# Side-chain changes in a nanobody designed against ribonuclease P protein

The target was the ribonuclease P protein component from Cytophagales.

Target sequence: MTDRRYTLSKNERLCGKKNIQELFNEGSSFYFFPFKVYYSFNKNKTEGDHCALFTVPKRLFSKAVDRNLLKRKIKEAYRLNKPQFYNIPTSRPINIAYIYTARKMLNYSDIESSMIRCQKKLADNILNAQNDEEKN

Starting nanobody, numbered sequentially like the target: QVQLVESGGGLVQPGRSLRLSCAASGYISSKYAMAWYRQAPGKQRELVASILNSRYIKYADSVKGRFTISRDNGKNTVYLQMNSLKPEDTAVYYCNVYFYDYWGQGTQVTVSS

Folding the sequences together gives this model.
């Protein structure tokens, strides 16, 4: 545990029914196989860590062991690559949900490749939104 | 293809200041964030500061309050004002355009008494 840039602490996990419901009801979204991604600016904080939620639906994978294995792969891909998203300048912490949508278990390299692209698209969307706020 | 050239490094005593510049050879849209990174010997490259515009700036905790990043879109240049330099700031400093996988050669900053 020598490099905290690549860890995923409790403060970086999205929790709370209200916060999660607001994200899904009011957040923006995009799709990049195998993920459906929801995101929003945190309305309650101006500083602090970004928060993420990772979901593997029971309707796609009935066995808990399979869902837990997928979640571990997705979380690992997120935490190992999070600096590329965390290093962007943002006015508020971002709440994010990653929903796995594929019918089969992708290998780690495919999951990581897609996560990297999701993090890049997310960062681009956030930077564009903040840049548009500067224009009159 | 944009080339990035860092300058302004040098050898200075602790507590002194340096100003780094990064000139881009071509146009960089205001929609792209720019950043300063540093890499000390035996360590991984780490973020120092990033900027989209004057309202959206991020600093690493280790430099907050001491370093100031700024950007001049008219000159395609990003600056890093480094005050109150410490020996742990010794590194090669690189500028970068986010999500554009391009790095310059860097500029050496050495803080030693």
């Amino acid at each position: 545990m020598t490099d905290r840039r690549y860890t995923l602490s409790k403060n970086e996990r999205l929790c709370g029914k209200k916060n999660i419901q607001e994200l899904f009801n009011e957040g923006s979204s995009f799709y990049f196989f195998p993920f459906k991604v929801y995101y929003s600016f945190n309305k309650n904080k101006t500083e602090g860590d970004h928060c993420a939620l990772f979901t593997v639906p029971k309707r796609l994978f009935s066995k808990a062991v399979d869902r837990n294995l997928l979640k571990r792969k997705i979380k690992e891909a997120y935490r190992l690559n999070k600096p590329q998203f965390y290093n962007i300048p943002t006015s508020r912490p971002i709440n994010i949900a990653y929903i796995y949508t594929a019918r089969k278990m992708l290998n780690y390299s495919d999951i990581e490749s897609s996560m990297i692209r999701c993090q890049k698209k997310l960062a681009d969307n956030i930077l564009n939104a903040q840049n548009d706020e500067e224009k009159n | 293809q944009v080339q990035l050239v860092e300058s302004g490094g040098g050898l200075v005593q602790p507590g002194r200041s340096l100003r780094l510049s990064c000139a881009a050879s071509g146009y960089i849209s205001s929609k792209y964030a720019m950043a300063w990174y540093r890499q000390a010997p035996g360590k991984q490259r780490e973020l120092v500061a990033s900027i989209l515009n004057s309202r959206y700036i991020k600093y690493a905790d280790s430099v907050k309050g001491r370093f100031t990043i700024s950007r001049d879109n008219g000159k395609n240049t990003v600056y890093l004002q480094m005050n109150s330099l410490k020996p742990e700031d010794t590194a090669v400093y690189y500028c970068n355009v986010y999500f554009y996988d391009y790095w310059g050669q860097g500029t050496q900053v050495t803080v030693s008494s």

All structures and binding effects described here were predicted by computation, and none was measured in an experiment.

## Variant 1: Y32K, I57T and F99V

In the starting binder, Y32 in CDR1 had no stable contact, I57 in CDR2 grazed target P89, and F99 in CDR3 lay against target Q84, I88, K120 and A123. The calculation favored the three changes together, making this variant the incumbent.

K32 formed a salt bridge with target D124, T57 still grazed P89, and the smaller V99 only brushed the target. Binder Y98 lost its hydrogen bond to the target N87 backbone. The new charge pair may have outweighed the lost packing, but no single change could be credited.

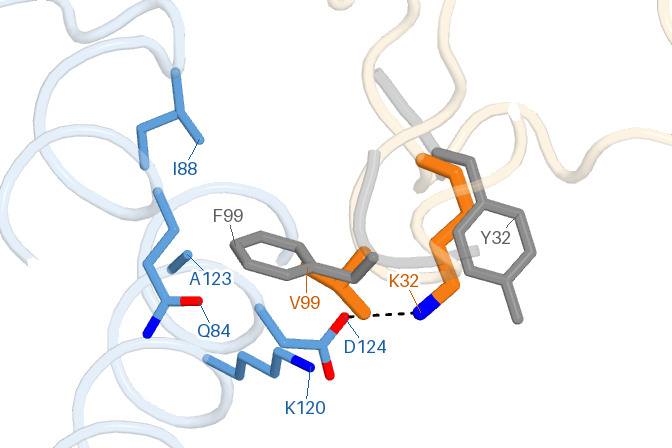
F99V and Y32K near target Q84, I88, K120, A123 and D124, with old side chains gray, new ones orange and target residues blue. Throughout, dashed lines are the polar contacts of just the one model drawn; the text follows the consensus of the predictions, so the two can differ.

## Variant 2: Y98R

Y98 in CDR3 rested on target Q84 and I88 and hydrogen-bonded to the Q84 backbone. Arginine was strongly disfavored, and the incumbent stayed. The variant could not be placed reliably, so contacts offered no explanation, though burying a charge beside I88 may have been costly.

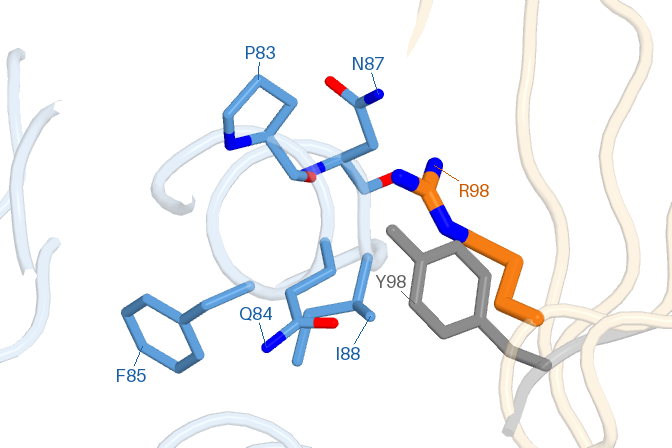
Y98R laid onto the earlier design's pose, near target Q84, N87 and I88.

## Variant 3: S30R

S30 in CDR1 made only glancing contact with target N131. The calculation was essentially indifferent to arginine, which was not kept. R30 lay near the like charge of target K135, so its extra reach apparently found no useful partner.

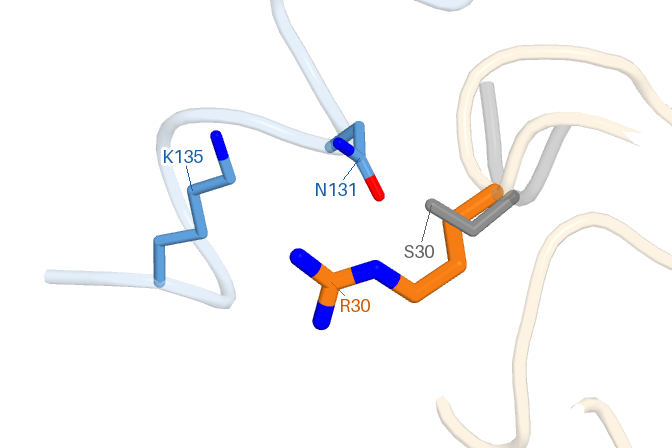
S30R with target N131 and K135.

## Variant 4: N53Q

N53 in CDR2 lightly touched target N131 and E134. Lengthening it to glutamine was disfavored, and asparagine remained.

Q53 hydrogen-bonded to N131 and leaned on E134, and binder K31 gained a backbone hydrogen bond to N131. Binder Y98, however, lost its packing against target Q84. The added bonds may have done little more than replace bonds to water.

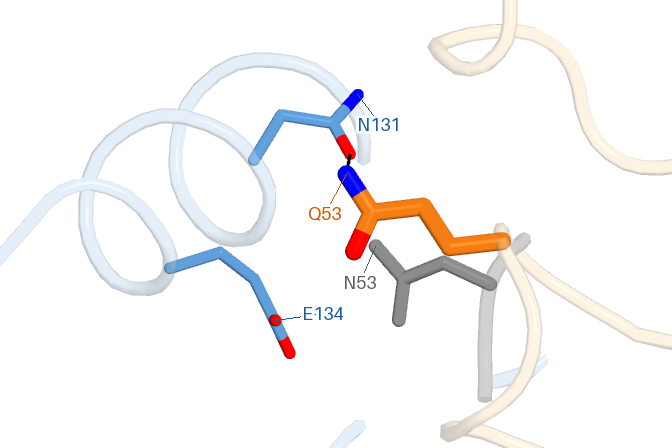
N53Q with target N131 and E134.

## Variant 5: Y98L

Leucine replaced the binder tyrosine that contacted target Q84 and I88. This change was favored and entered the incumbent.

L98 settled against target N87, while binder V99 gained packing against target K120 and A123. A more compact hydrophobic residue probably let CDR3 seat better, even without tyrosine's hydrogen bond.

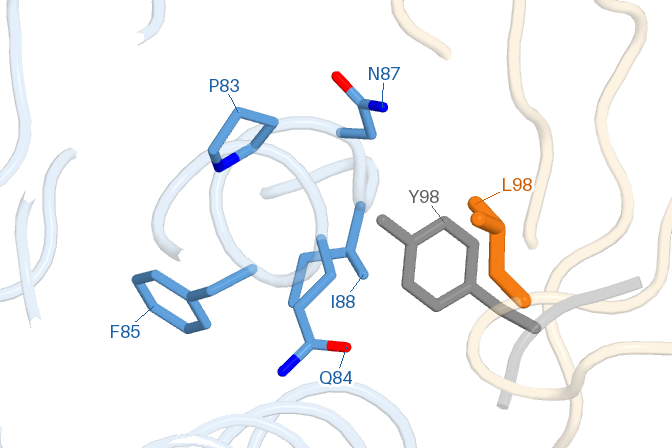
Y98L with target Q84, N87 and I88.

## Variant 6: L98S

Binder L98, lying against target N87, was shortened to serine. The calculation disfavored this, so leucine stayed.

S98 held no lasting contact. Binder V99 lost its packing on target K120 and A123, as did binder A33 on target L127, although binder K31 gained target N128. Serine was probably too small and polar to support the surrounding interface.

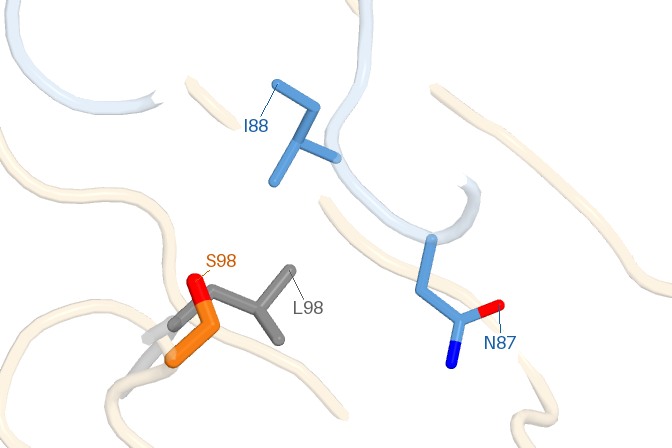
L98S with target N87 and I88.

## Variant 7: R55K

R55 in CDR2 just reached target E133. Lysine was neither favored nor disfavored, and arginine was retained. K55 formed a salt bridge with E133, but both residues offered positive charge to this acidic patch, which may have made them interchangeable.

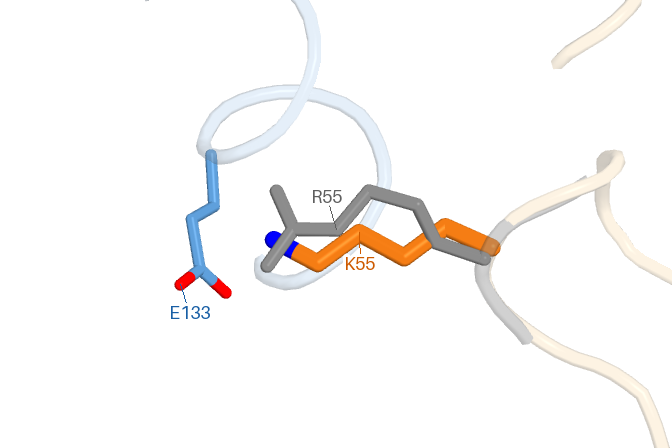
R55K with target E133.

## Variant 8: K58H

K58 in CDR2 lay along target N87 and P89. Histidine was disfavored, leaving the incumbent unchanged.

H58 kept both contacts. Elsewhere, binder Q44 gained a hydrogen bond to target Y6, and binder D101 a salt bridge with target K120. These contacts did not explain the result.

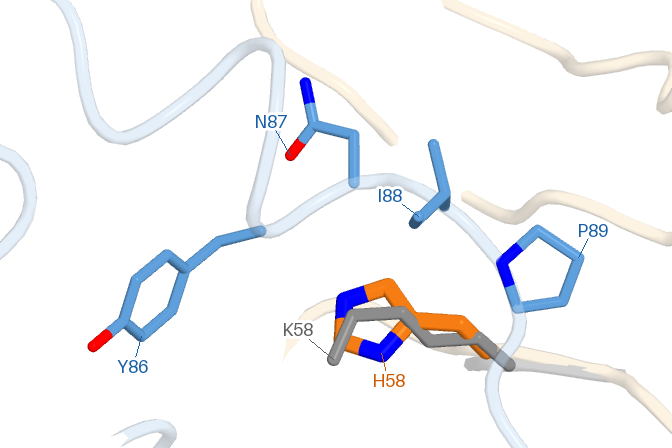
K58H with target Y86, N87, I88 and P89.

## Variant 9: L52R, K58R and V99F

L52 in CDR2 contacted target L127, Q130 and N131. Binder K58 met target N87 and P89, and binder V99 met target K120 and A123. The combination was disfavored and dropped.

R52 and R58 hydrogen-bonded to the target backbone at L127 and Y86, respectively, and F99 added target Q84. Hydrogen bonds were lost from binder Y37 to target N87 and from binder Y56 to target E133. The arginines may have disturbed the fit around CDR2, but their effects were not isolated.

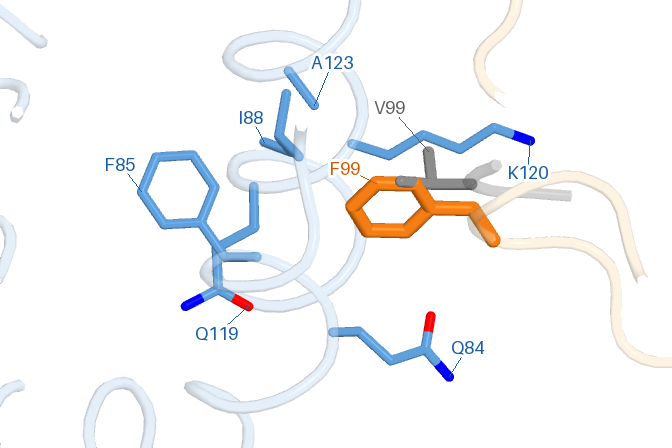
V99F with target Q84, Q119, K120 and A123.

## Variant 10: L52S, Y56R and V99T

Y56 in CDR2 rested on target S91 and Q130 and hydrogen-bonded to E133. Binder L52 and V99 covered the patches around target L127 and A123, respectively. The calculation strongly disfavored replacing all three, and the incumbent stood.

No dependable pose emerged. Every change increased polarity, so lost hydrophobic packing was a plausible cause.

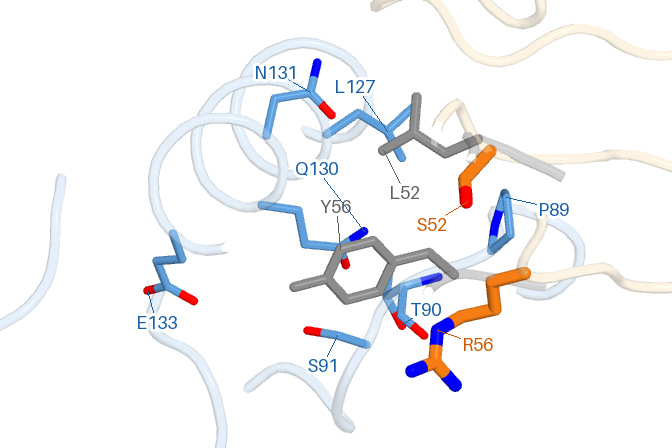
Y56R and L52S with target S91, L127, Q130, N131 and E133.

## Variant 11: I51D

I51 in CDR2 scarcely met target P89. Aspartate was strongly disfavored and was discarded. The complex could not be modelled with confidence. This position usually faces a nanobody's core, so a charge there may have unsettled the support for CDR2.

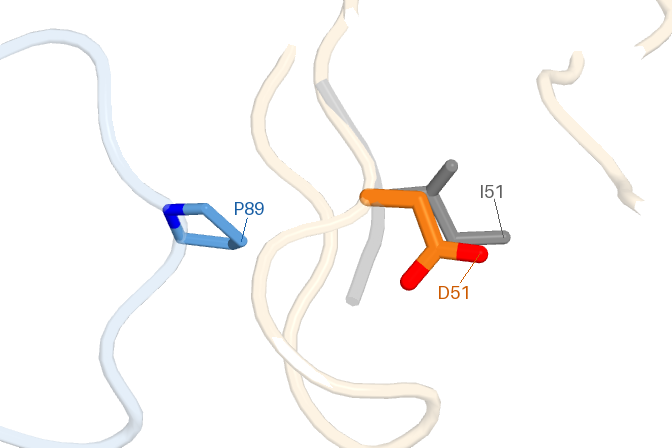
I51D laid onto the earlier design's pose, near target P89.

## Variant 12: V99F

Binder V99, against target K120 and A123, was returned to phenylalanine with no accompanying change. The variant was favored and became the incumbent.

F99 kept those contacts and extended to target Q84 and Q119. The broader packing apparently outweighed losing the salt bridge from binder K32 to target D124 and the hydrogen bond from binder Y37 to target N87. This suggested that one or both arginines had burdened variant 9, and that variant 1 may have been favored despite its valine.

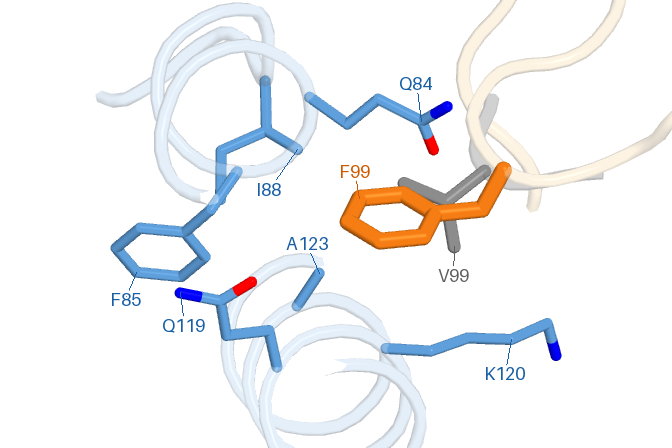
V99F with target Q84, I88, Q119, K120 and A123.

## Variant 13: I51F, L52M and L98F

Binder I51 grazed target P89, and binder L52 contacted target L127, Q130 and N131. Binder L98 now touched target N87 and I88. Together, the changes were strongly disfavored, and none was kept.

F51 and F98 gained no partners, and M52 lost Q130. Binder K58 traded packing on N87 and P89 for a hydrogen bond to the target Y86 backbone. All three positions stayed hydrophobic, suggesting a problem of size or shape.

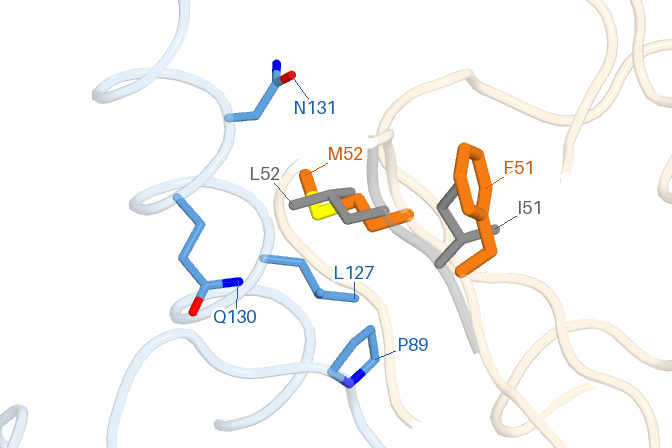
L52M and I51F with target P89, L127, Q130 and N131.

## Variant 14: K58H

In this incumbent, binder K58 lay against target Y86, N87 and P89. The calculation strongly disfavored histidine, so lysine remained.

H58 lost Y86 and binder F99 lost target Q119, although binder Y56 gained P89. With histidine disfavored in two backgrounds, lysine's flexibility or charge seemed better suited to this site.

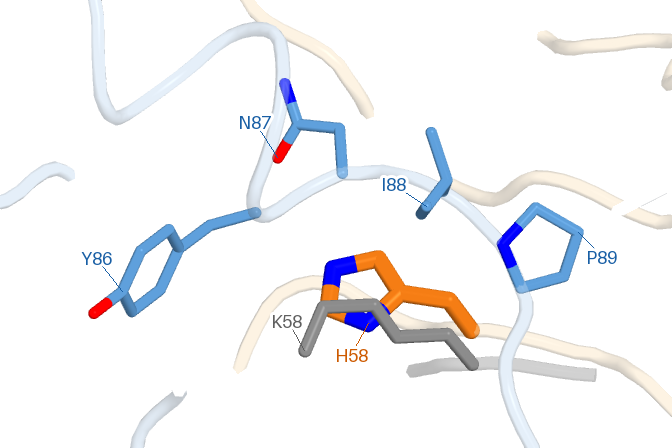
K58H beside target Y86, N87, I88 and P89.

## Variant 15: L52M, Y56L and K58R

Binder L52 sat by target L127, binder Y56 hydrogen-bonded to target E133, and binder K58 spanned target Y86, N87 and P89. This set of CDR2 changes was strongly disfavored and set aside.

M52 lost target Q130, while L56 kept tyrosine's packing without its hydrogen bond. R58 bonded to the Y86 backbone, and binder R55 paired with target E134. Farther away, binder Q44 and F99 lost target R5 and Q119, respectively. The missing tyrosine hydroxyl may have mattered, but the changes could not be separated.

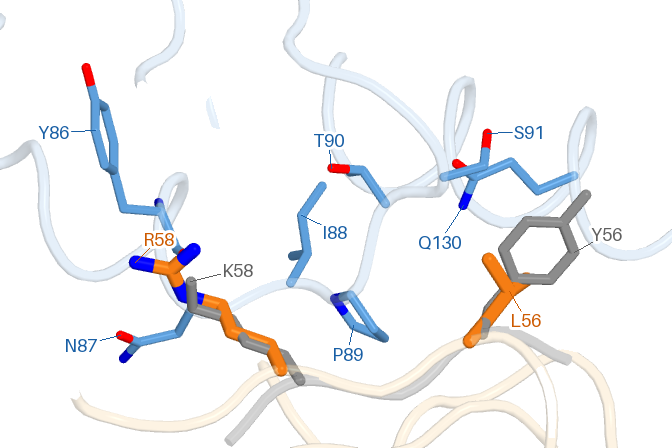
K58R and Y56L with target Y86, N87, P89, S91 and Q130.

## Variant 16: N53L

Binder N53 now rested against target E134. Leucine, similar in size but nonpolar, was strongly disfavored and was not adopted.

L53 still touched E134. Binder S50 and Y56 gained target P89, and binder R55 paired with E134, but binder A33, K58 and F99 lost target L127, N87 and Q119, respectively. Taken with N53Q, this suggested that the site suited a side chain both short and polar.

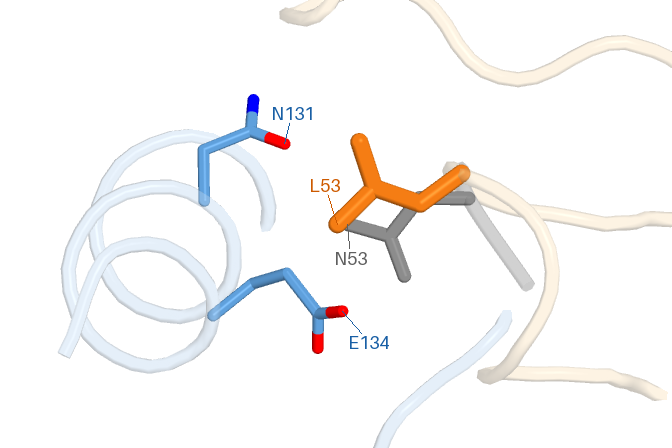
N53L with target N131 and E134.

## The final design and the target's preferences

The best design overall was variant 12: QVQLVESGGGLVQPGRSLRLSCAASGYISSKKAMAWYRQAPGKQRELVASILNSRYTKYADSVKGRFTISRDNGKNTVYLQMNSLKPEDTAVYYCNVLFYDYWGQGTQVTVSS

It carried Y32K, I57T and Y98L, with F99 restored. The calculation strongly favored it over the start, and its interface was predicted with moderate confidence.

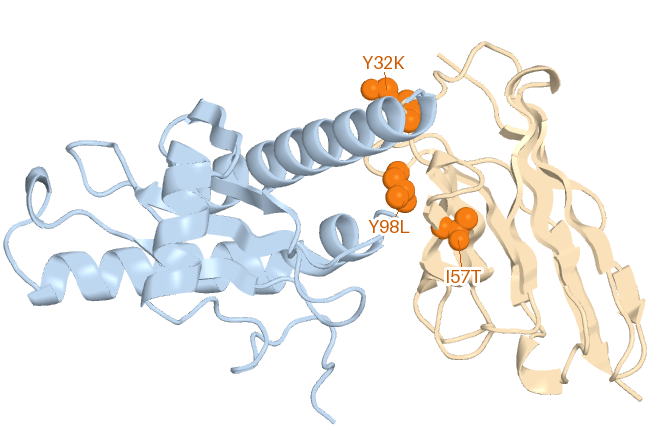
The whole final complex, with the target pale blue, the binder pale orange and side chains differing from the start as orange spheres.

In CDR3, the predictions favored a medium-sized aliphatic residue at 98, against target N87 and I88, and an aromatic ring at 99, across target Q84, Q119, K120 and A123. In CDR2, they favored keeping short, polar N53 by target E134 and flexible K58 along target Y86, N87 and P89. Either arginine or lysine served at 55, near target E133.

Binder L52 supplied hydrophobic packing on target L127, and binder Y56 a hydrogen bond to E133, though both were changed only in combinations. Binder A33, Q44, L47 and S50 also carried the interface but were never varied.

The predictions argued against arginine or serine at 98, aspartate at 51, glutamine or leucine at 53, and histidine at 58. Overall, they favored well-fitted packing, and extra hydrogen bonds or salt bridges did not reliably improve predicted binding.